# Side-chain swaps in a nanobody against a TatD family hydrolase

The surface covered by the nanobody (VHH) comprised several largely hydrophobic strands and their neighbouring loops on a TatD family hydrolase from Enterobacteriaceae. Nothing was tested at the bench: all structures and effects on binding were model predictions.

Target sequence: IFTWLVTTSPKAFQATSHVLKKHNSVLISPGLDPEIVADRFQELEMLLKLIQNVAVVGEVGLDGSKRYSTSYAMQLRVFSEVVRKCHDVGGRVMSIHSRQAVPDVLATLKAFPSHGIPILHWFTGSVTELRDASSQGCWFSIG

Starting nanobody: QVQLQESGGGLVQAGGSLRLSCAASGNISELARVGWYRQAPGKEREFVAAIFIFDLTKYADSVKGRFTISRDNAKNTVYLQMNSLKPEDTAVYYCASNTRGYWGQGTQVTVSS

Folding the sequences together gives this model.
Amino acid sequence: IFTWLVTTSPKAFQATSHVLKKHNSVLISPGLDPEIVADRFQELEMLLKLIQNVAVVGEVGLDGSKRYSTSYAMQLRVFSEVVRKCHDVGGRVMSIHSRQAVPDVLATLKAFPSHGIPILHWFTGSVTELRDASSQGCWFSIG
Amino acid sequence: QVQLQESGGGLVQAGGSLRLSCAASGNISELARVGWYRQAPGKEREFVAAIFIFDLTKYADSVKGRFTISRDNAKNTVYLQMNSLKPEDTAVYYCASNTRGYWGQGTQVTVSS
């Protein structure tokens, strides 16, 4: 029995882990949230190193909404590197942001088939996208 | 550094069952995942099954419905239960937490007709 606490950046992960290091019921994951990737891209290499030694990764993914459209190419680069790293190390459980980007999330996962277990967080895609994600082995979480 | 050791292989007739064990030298819960792989003579090593945190599992299509991976944290061991075995399951089976590191000696599974 535990709580999974996703974080938005590697620095947030380190700070949160330091505060909670003795708490046995909390699982903390390093991420690089697509909503802040334009501001925190320089932390990607730190995230890739952390993935080597953690069981869970998140929050990561893509946000295709208009608000984040100018960073979308950078988001895709970051997400692809994260998924590739997960594949290279034999798989991780991932909490994945997919707002208005489900096709690109699924294509990225398919390109690196040993990525592990993708969990689509707060899934808001279409019925067709849900069917496609399910057929590729994605899990889903609410809130 | 956690080391993993395979055991439980043997000779079994087609249709039979066998349970492989992957024992850890350290705390198995510190590993991001544990996977089983196999290599038949003259073929590349292939993925069989893996167990992740939350007991989430993944299986190769060729073994779905016949093989079950599980973890016993108290015994520090991951198991692969293999049912309805076929001659094509004959291989050396390896467990690993890292696909880019050391591979052990493995455990031989031979399924006879």

Residues were numbered sequentially along each chain, not by an antibody scheme. Every swap was in the nanobody, and each mutant was built on and compared with the template, the best design up to that point.

## Proline for Thr99

Proline in place of Thr99, in CDR3, made predicted binding stronger. Threonine had hydrogen-bonded to the backbone of target Asp88. Proline instead rested against target Val89 and Gly90, while nanobody Arg100 gained a salt bridge to Asp88. The rigid ring may have set the loop up for both contacts. This mutant became the template.

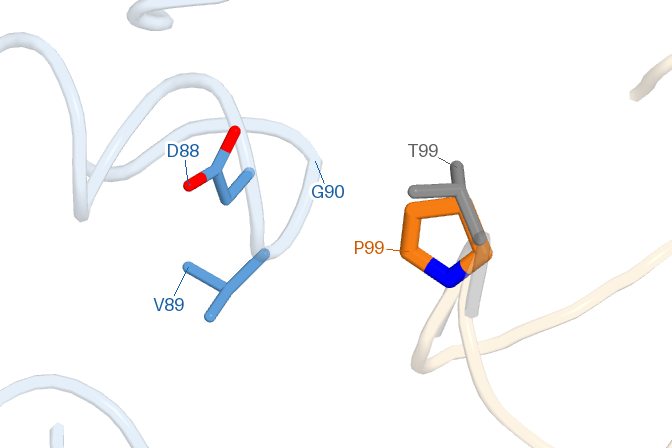
Proline in place of Thr99 near target Asp88, Val89 and Gly90, with the old side chain gray, the new one orange and target residues blue. Only one of the repeated predictions is pictured each time, with dashes for its possible hydrogen bonds; some don't hold up in repeat predictions, and the text doesn't count them.

## Valine for Phe52, leucine for Phe54

When valine in place of Phe52 and leucine in place of Phe54 were introduced into CDR2, the modelled complex was far weaker. Phe52 had covered target Gly91, Arg92, Val93, Gly116 and Ile117, and Phe54 had met target Trp4 and Leu27. Without these rings the nanobody could not be placed reliably, though neither swap could be singled out.

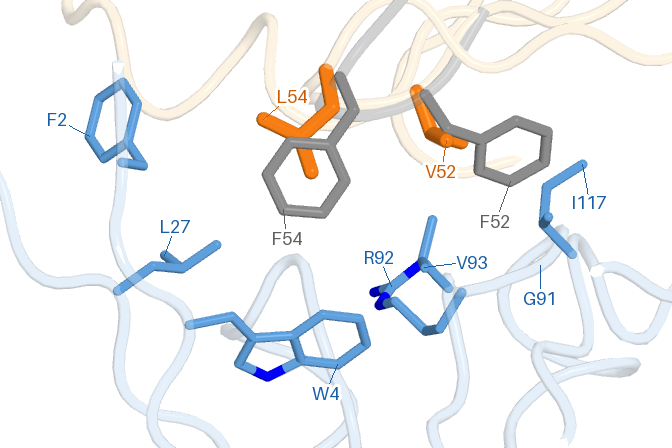
Valine 52 and leucine 54, overlaid on the template's pose, near target Trp4, Leu27, Val93 and Ile117.

## Glutamine for Leu56, leucine for Arg100

Glutamine in place of Leu56 (CDR2) with leucine in place of Arg100 gave a looser predicted binder than the template. The polar glutamine kept target Ile117 and Trp139 but lost Val93, and the uncharged leucine touched target Asp88 without a salt bridge. Either loss could have contributed.

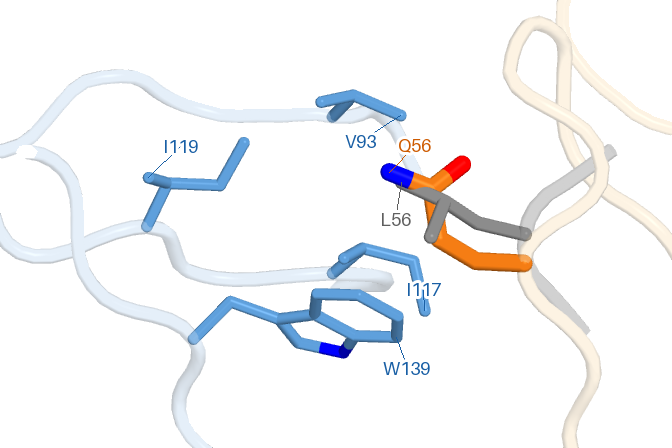
Glutamine in place of Leu56 near target Val93, Ile117 and Trp139.

## Tryptophan for Phe52, isoleucine for Thr57

Tryptophan in place of Phe52 with isoleucine in place of Thr57, both in CDR2, was expected to weaken the complex greatly. No dependable binding arrangement emerged. Thr57 had only grazed target Ile117, so crowding by the larger ring at 52 was a plausible but untested explanation.

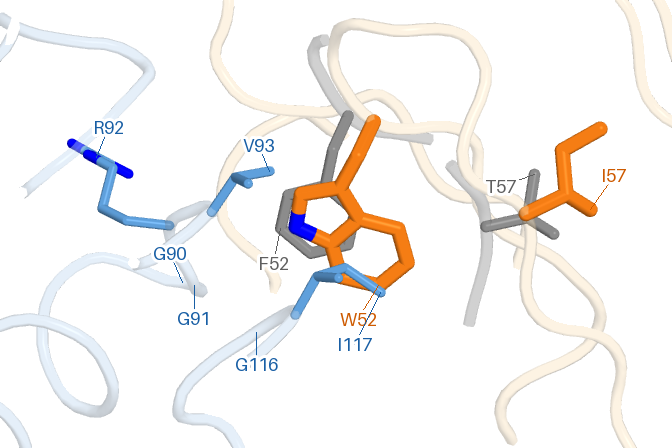
Tryptophan 52 and isoleucine 57 near target Arg92, Val93 and Ile117.

## Tyrosine for Asn98, lysine for Arg100

By the model's reckoning, the CDR3 mutant with tyrosine in place of Asn98 and lysine in place of Arg100 bound far more weakly. Asn98 had brushed target Val89, and Arg100 had paired with target Asp88. Although lysine preserved the charge, the mutant's placement was too uncertain to reveal a cause.

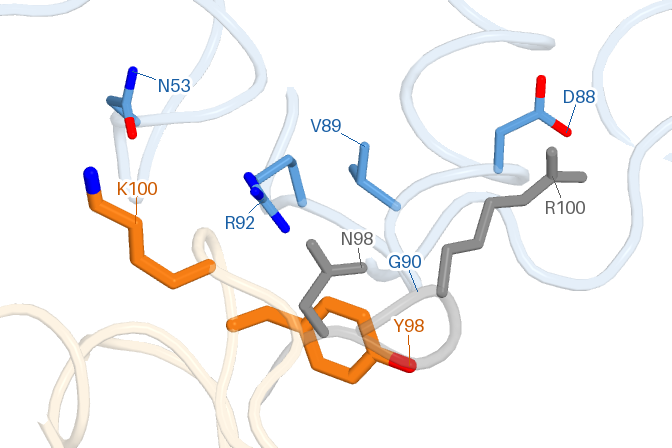
Tyrosine 98 and lysine 100, overlaid on the template's pose, near target Asp88 and Val89.

## Arginine for Lys58

Arginine in place of Lys58, in CDR2, left predicted binding about the same. Lysine had hydrogen-bonded to the backbone at target Pro113 and Gly116. Arginine kept the Gly116 bond and lay against target Ile117, apparently an even trade. The template retained lysine.

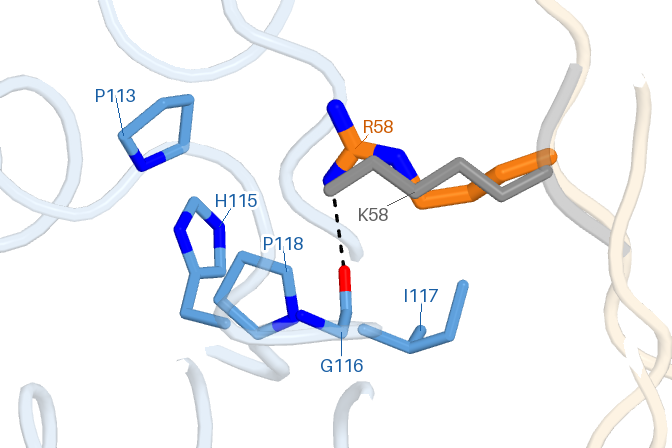
Arginine in place of Lys58 near target Pro113, Gly116 and Ile117.

## Tyrosine for Arg100

When tyrosine in place of Arg100 was introduced, the computed complex was weaker. The ring still touched target Asp88 but could not form a salt bridge. As a lone swap, this suggested that the charge pair mattered in this template.

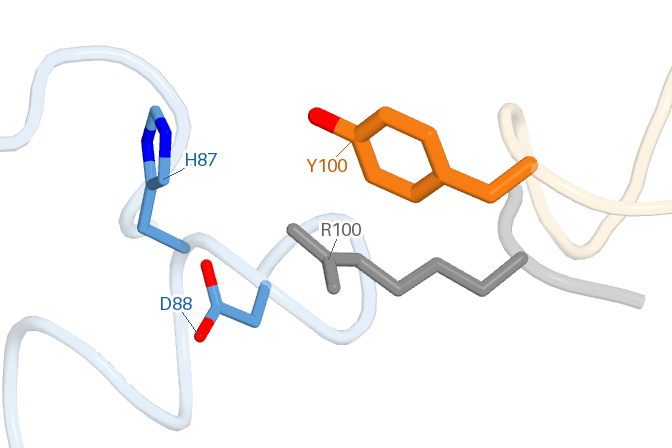
Tyrosine in place of Arg100 near target His87 and Asp88.

## Tyrosine for Pro99, lysine for Arg100

Tyrosine in place of Pro99 with lysine in place of Arg100 produced a looser predicted binder. Neither new residue held a lasting contact, forfeiting proline's fit against target Val89 and Gly90 and the salt bridge to Asp88. Positive charge alone evidently did not secure that bridge.

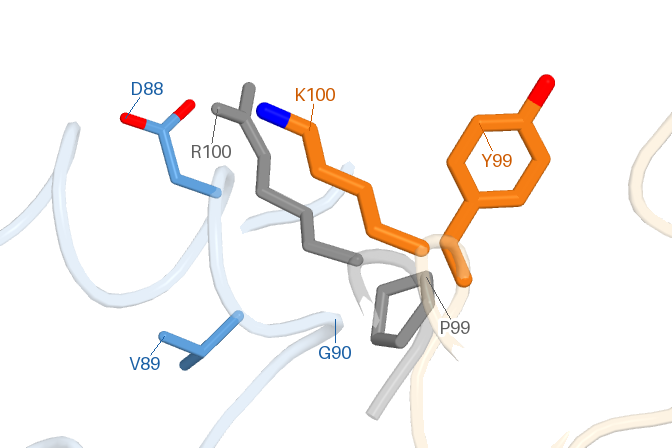
Tyrosine 99 and lysine 100 near target Asp88, Val89 and Gly90.

## Asparagine for Leu31, tyrosine for Pro99

Asparagine in place of Leu31 (CDR1) with tyrosine in place of Pro99 was expected to weaken the complex. Leu31 had lacked a stable contact, and asparagine only skimmed target Leu27 and Ala55. Tyrosine traded proline's packing for glancing contact with target Gln52 and Val89, while nanobody Ala32 lost target Ala55 and Arg92. The swaps' separate effects remained unknown.

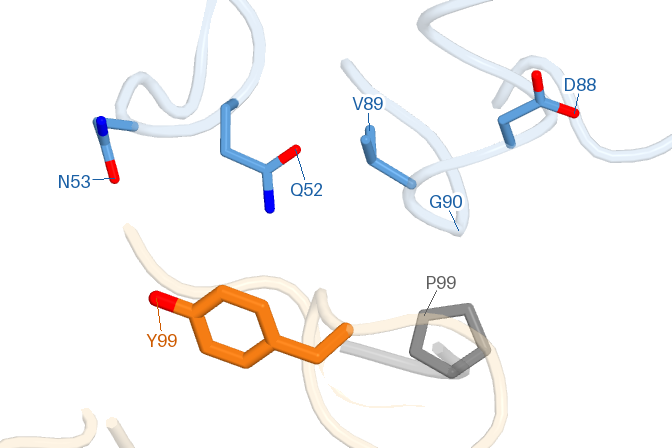
Tyrosine in place of Pro99 near target Gln52, Val89 and Gly90.

## Isoleucine for Leu56

In the model, the mutant with isoleucine in place of Leu56 was a weaker binder. Like glutamine earlier, isoleucine kept target Ile117 and Trp139 but missed Val93. Since it was just as hydrophobic as leucine, shape probably made the difference.

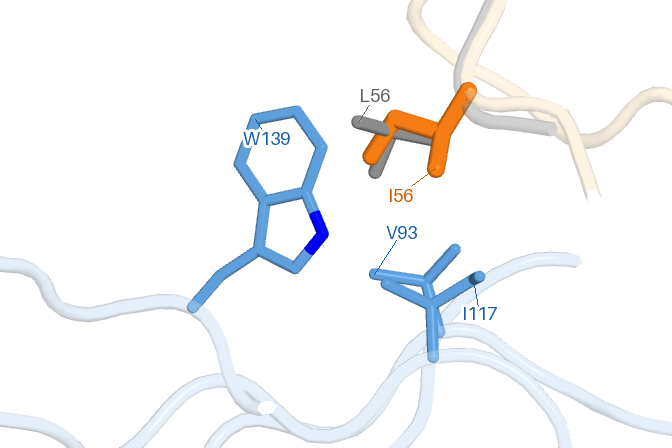
Isoleucine in place of Leu56 near target Val93, Ile117 and Trp139.

## Glutamine for Leu56, serine for Lys58

Glutamine in place of Leu56 with serine in place of Lys58 made predicted binding far weaker. No convincing docked structure was found. The pair put a polar group at a hydrophobic contact and probably left position 58 too short to reach the backbone of target Pro113 and Gly116.

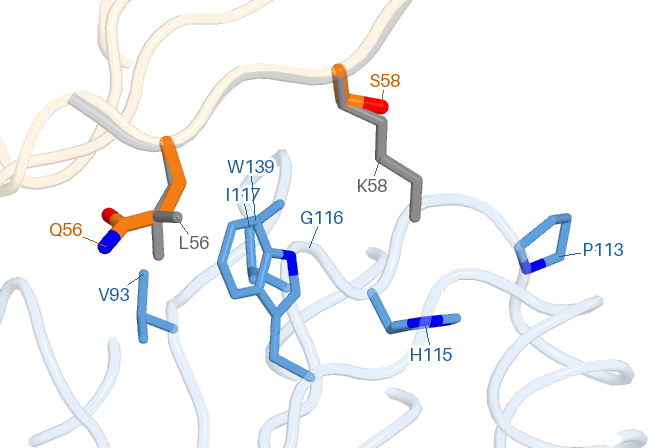
Glutamine 56 and serine 58, overlaid on the template's pose, near target Pro113, Gly116, Ile117 and Trp139.

## Leucine for Arg33

When leucine in place of Arg33 was introduced into CDR1, the modelled complex was tighter. Arginine had hydrogen-bonded to the backbone of target Gly90 and touched Gly91, but in the starting design it also lay near the like-charged target Arg92. Leucine kept only packing against Gly90, so relief of repulsion may have outweighed the lost bond. This mutant became the template.

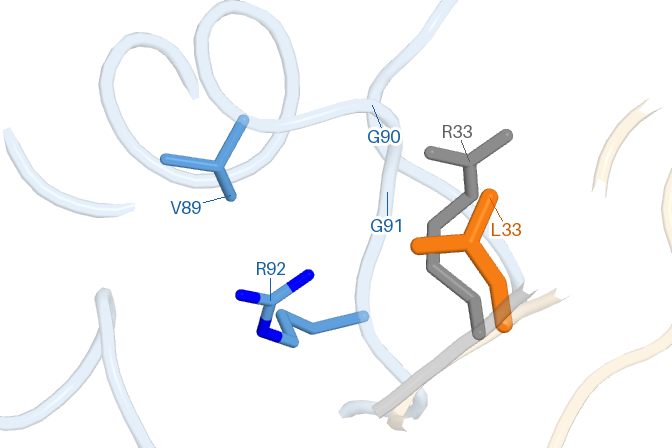
Leucine in place of Arg33 near target Gly90, Gly91 and Arg92.

## Serine for Phe52, leucine for Lys58

Serine in place of Phe52 with leucine in place of Lys58 gave a far looser predicted binder. The nanobody docked differently, with serine scarcely reaching target Val93 and Ile117. Leucine merely brushed target Gly116 and Ile117, and its side chain could not replace lysine's hydrogen bonds.

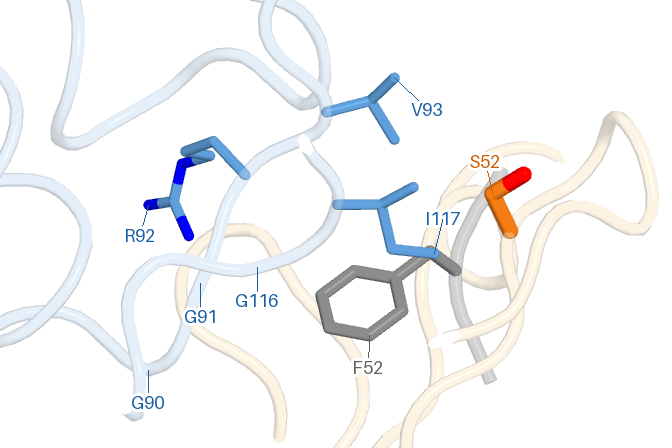
Serine in place of Phe52 near target Arg92, Val93 and Ile117.

## Leucine for Phe52

Leucine in place of Phe52 was expected to weaken the complex severely. The model found no trustworthy placement, suggesting that in this template a smaller aliphatic group could not stand in for the flat ring between target Val93 and Ile117.

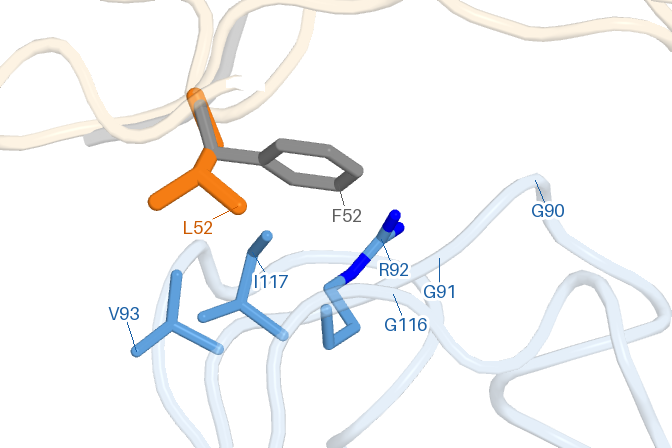
Leucine in place of Phe52, overlaid on the template's pose, near target Arg92, Val93 and Ile117.

## Glycine for Phe52, arginine for Lys58

By the model's reckoning, the mutant with glycine in place of Phe52 and arginine in place of Lys58 was a stronger binder. Glycine hardly met the target, but the nanobody shifted. Its Leu33 left target Gly90 for Gly91, Arg92 and Gly116, all formerly covered by Phe52. Arg58 bonded to the backbone at target Pro113 and Gly116 and lay against His115. Nanobody Ile53 lost target Ala55, and Leu56 lost target Val93.

Removing the side chain entirely may have allowed a repacking that other replacements at 52 did not. Arginine alone had been neutral in an earlier template, but glycine was never tested alone, so the gain belonged to the pair. Both entered the template.

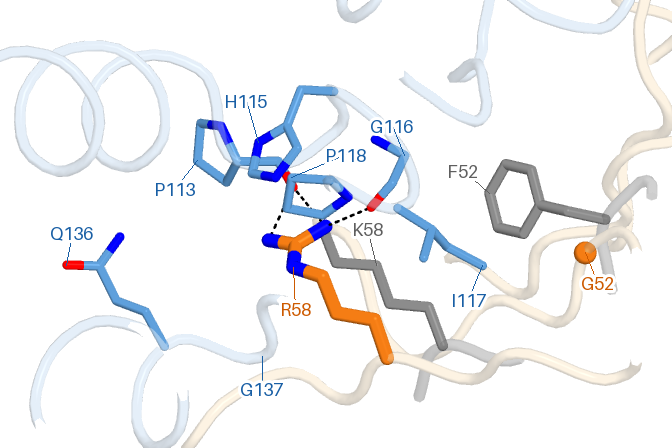
Glycine 52 and arginine 58, with target Pro113, His115, Gly116 and Ile117.

## Histidine for Ala50, leucine for Ile53

Histidine in place of Ala50 with leucine in place of Ile53, both in CDR2, made predicted binding stronger. Alanine had touched only target Ile117. Histidine also reached Ser114 and Gly116 and hydrogen-bonded to the Gly90 backbone, perhaps using room vacated by Phe52. Leucine added target Phe2 to isoleucine's contacts with Trp4, Leu27 and Val93. Either swap could have helped, and both were carried forward.

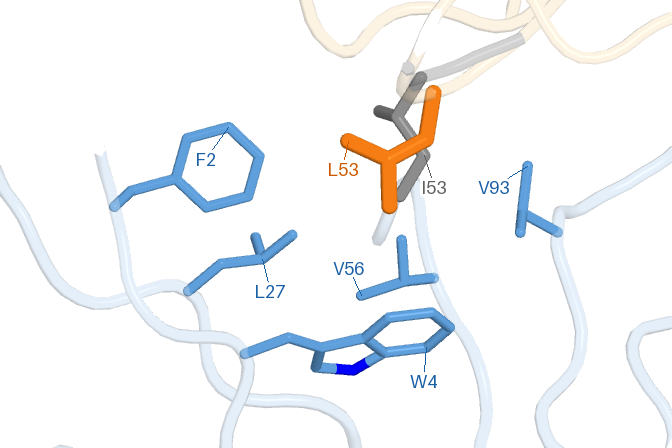
Leucine in place of Ile53 near target Phe2, Trp4, Leu27 and Val93.

## Valine for Leu53

When valine in place of Leu53 was introduced, the computed complex was about as tight as before. The shorter chain kept only target Val93, while nanobody Phe54 moved from target Phe2 to Trp4, possibly compensating. The template kept leucine.

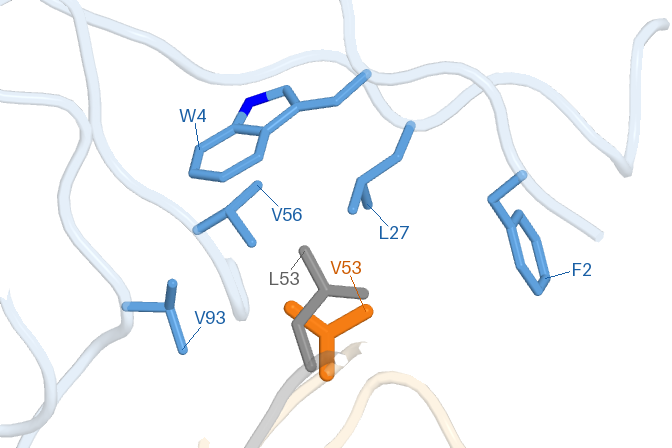
Valine in place of Leu53 near target Phe2, Trp4, Leu27 and Val93.

## Tyrosine for Arg58

Tyrosine in place of Arg58 yielded a looser predicted binder. It kept arginine's hydrogen bond to target His115 and much of its packing, but lost the backbone bonds to target Pro113 and Gly116. New polar contacts from nanobody Asp61 and Lys64 apparently did not offset this.

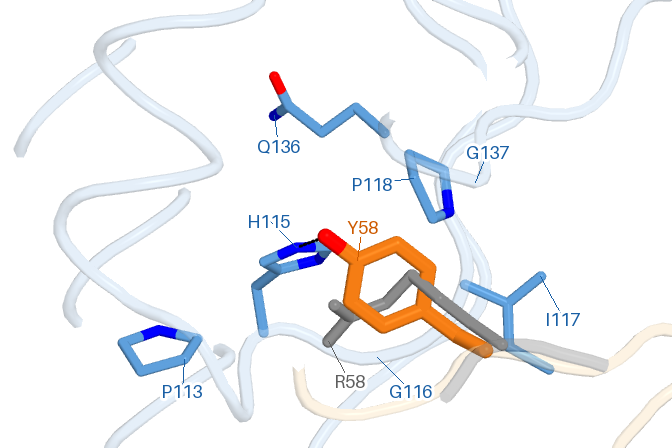
Tyrosine in place of Arg58 near target Pro113, His115 and Gly116.

## The best design and the target's preferences

The best design carried Leu33, His50, Gly52, Leu53, Arg58 and Pro99. It had a confidently modelled interface and was predicted to bind far better than the starting nanobody.

Final nanobody: QVQLQESGGGLVQAGGSLRLSCAASGNISELALVGWYRQAPGKEREFVAHIGLFDLTRYADSVKGRFTISRDNAKNTVYLQMNSLKPEDTAVYYCASNPRGYWGQGTQVTVSS

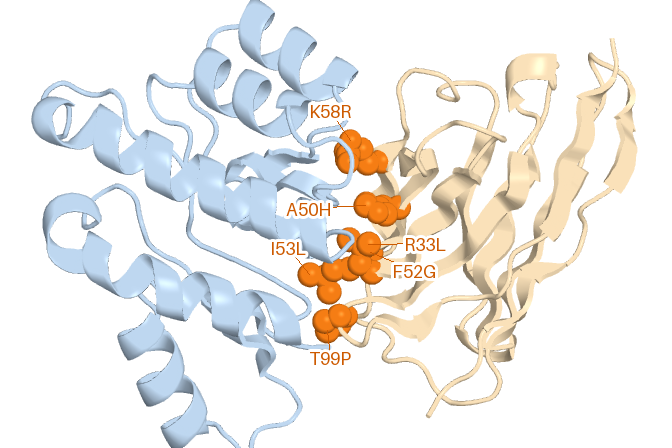
The final complex, with the target pale blue, the nanobody pale orange and side chains that differ from the start as orange spheres.

The predictions favored hydrophobic side chains over the target's strands: leucine or valine at nanobody position 53, facing target Val93, and leucine at 56, against target Ile117 and Trp139. Along the target's loops they favored hydrogen bonds to the backbone, from arginine or lysine at 58 to Pro113 and Gly116, and from His50, joined in the final complex by nanobody Tyr37 and Asn98, to Gly90. Near target Arg92, neutral leucine at 33 was preferred to a positive charge. Proline suited 99, and arginine suited 100, although its salt bridge to target Asp88 was not among the final contacts.

Position 52 depended on context, working as phenylalanine or as glycine alongside Leu33 and Arg58. The predictions argued against the other residues tried there, against isoleucine or glutamine at 56, and against giving up the backbone hydrogen bonds made from 58, although several of these swaps were tested only in pairs.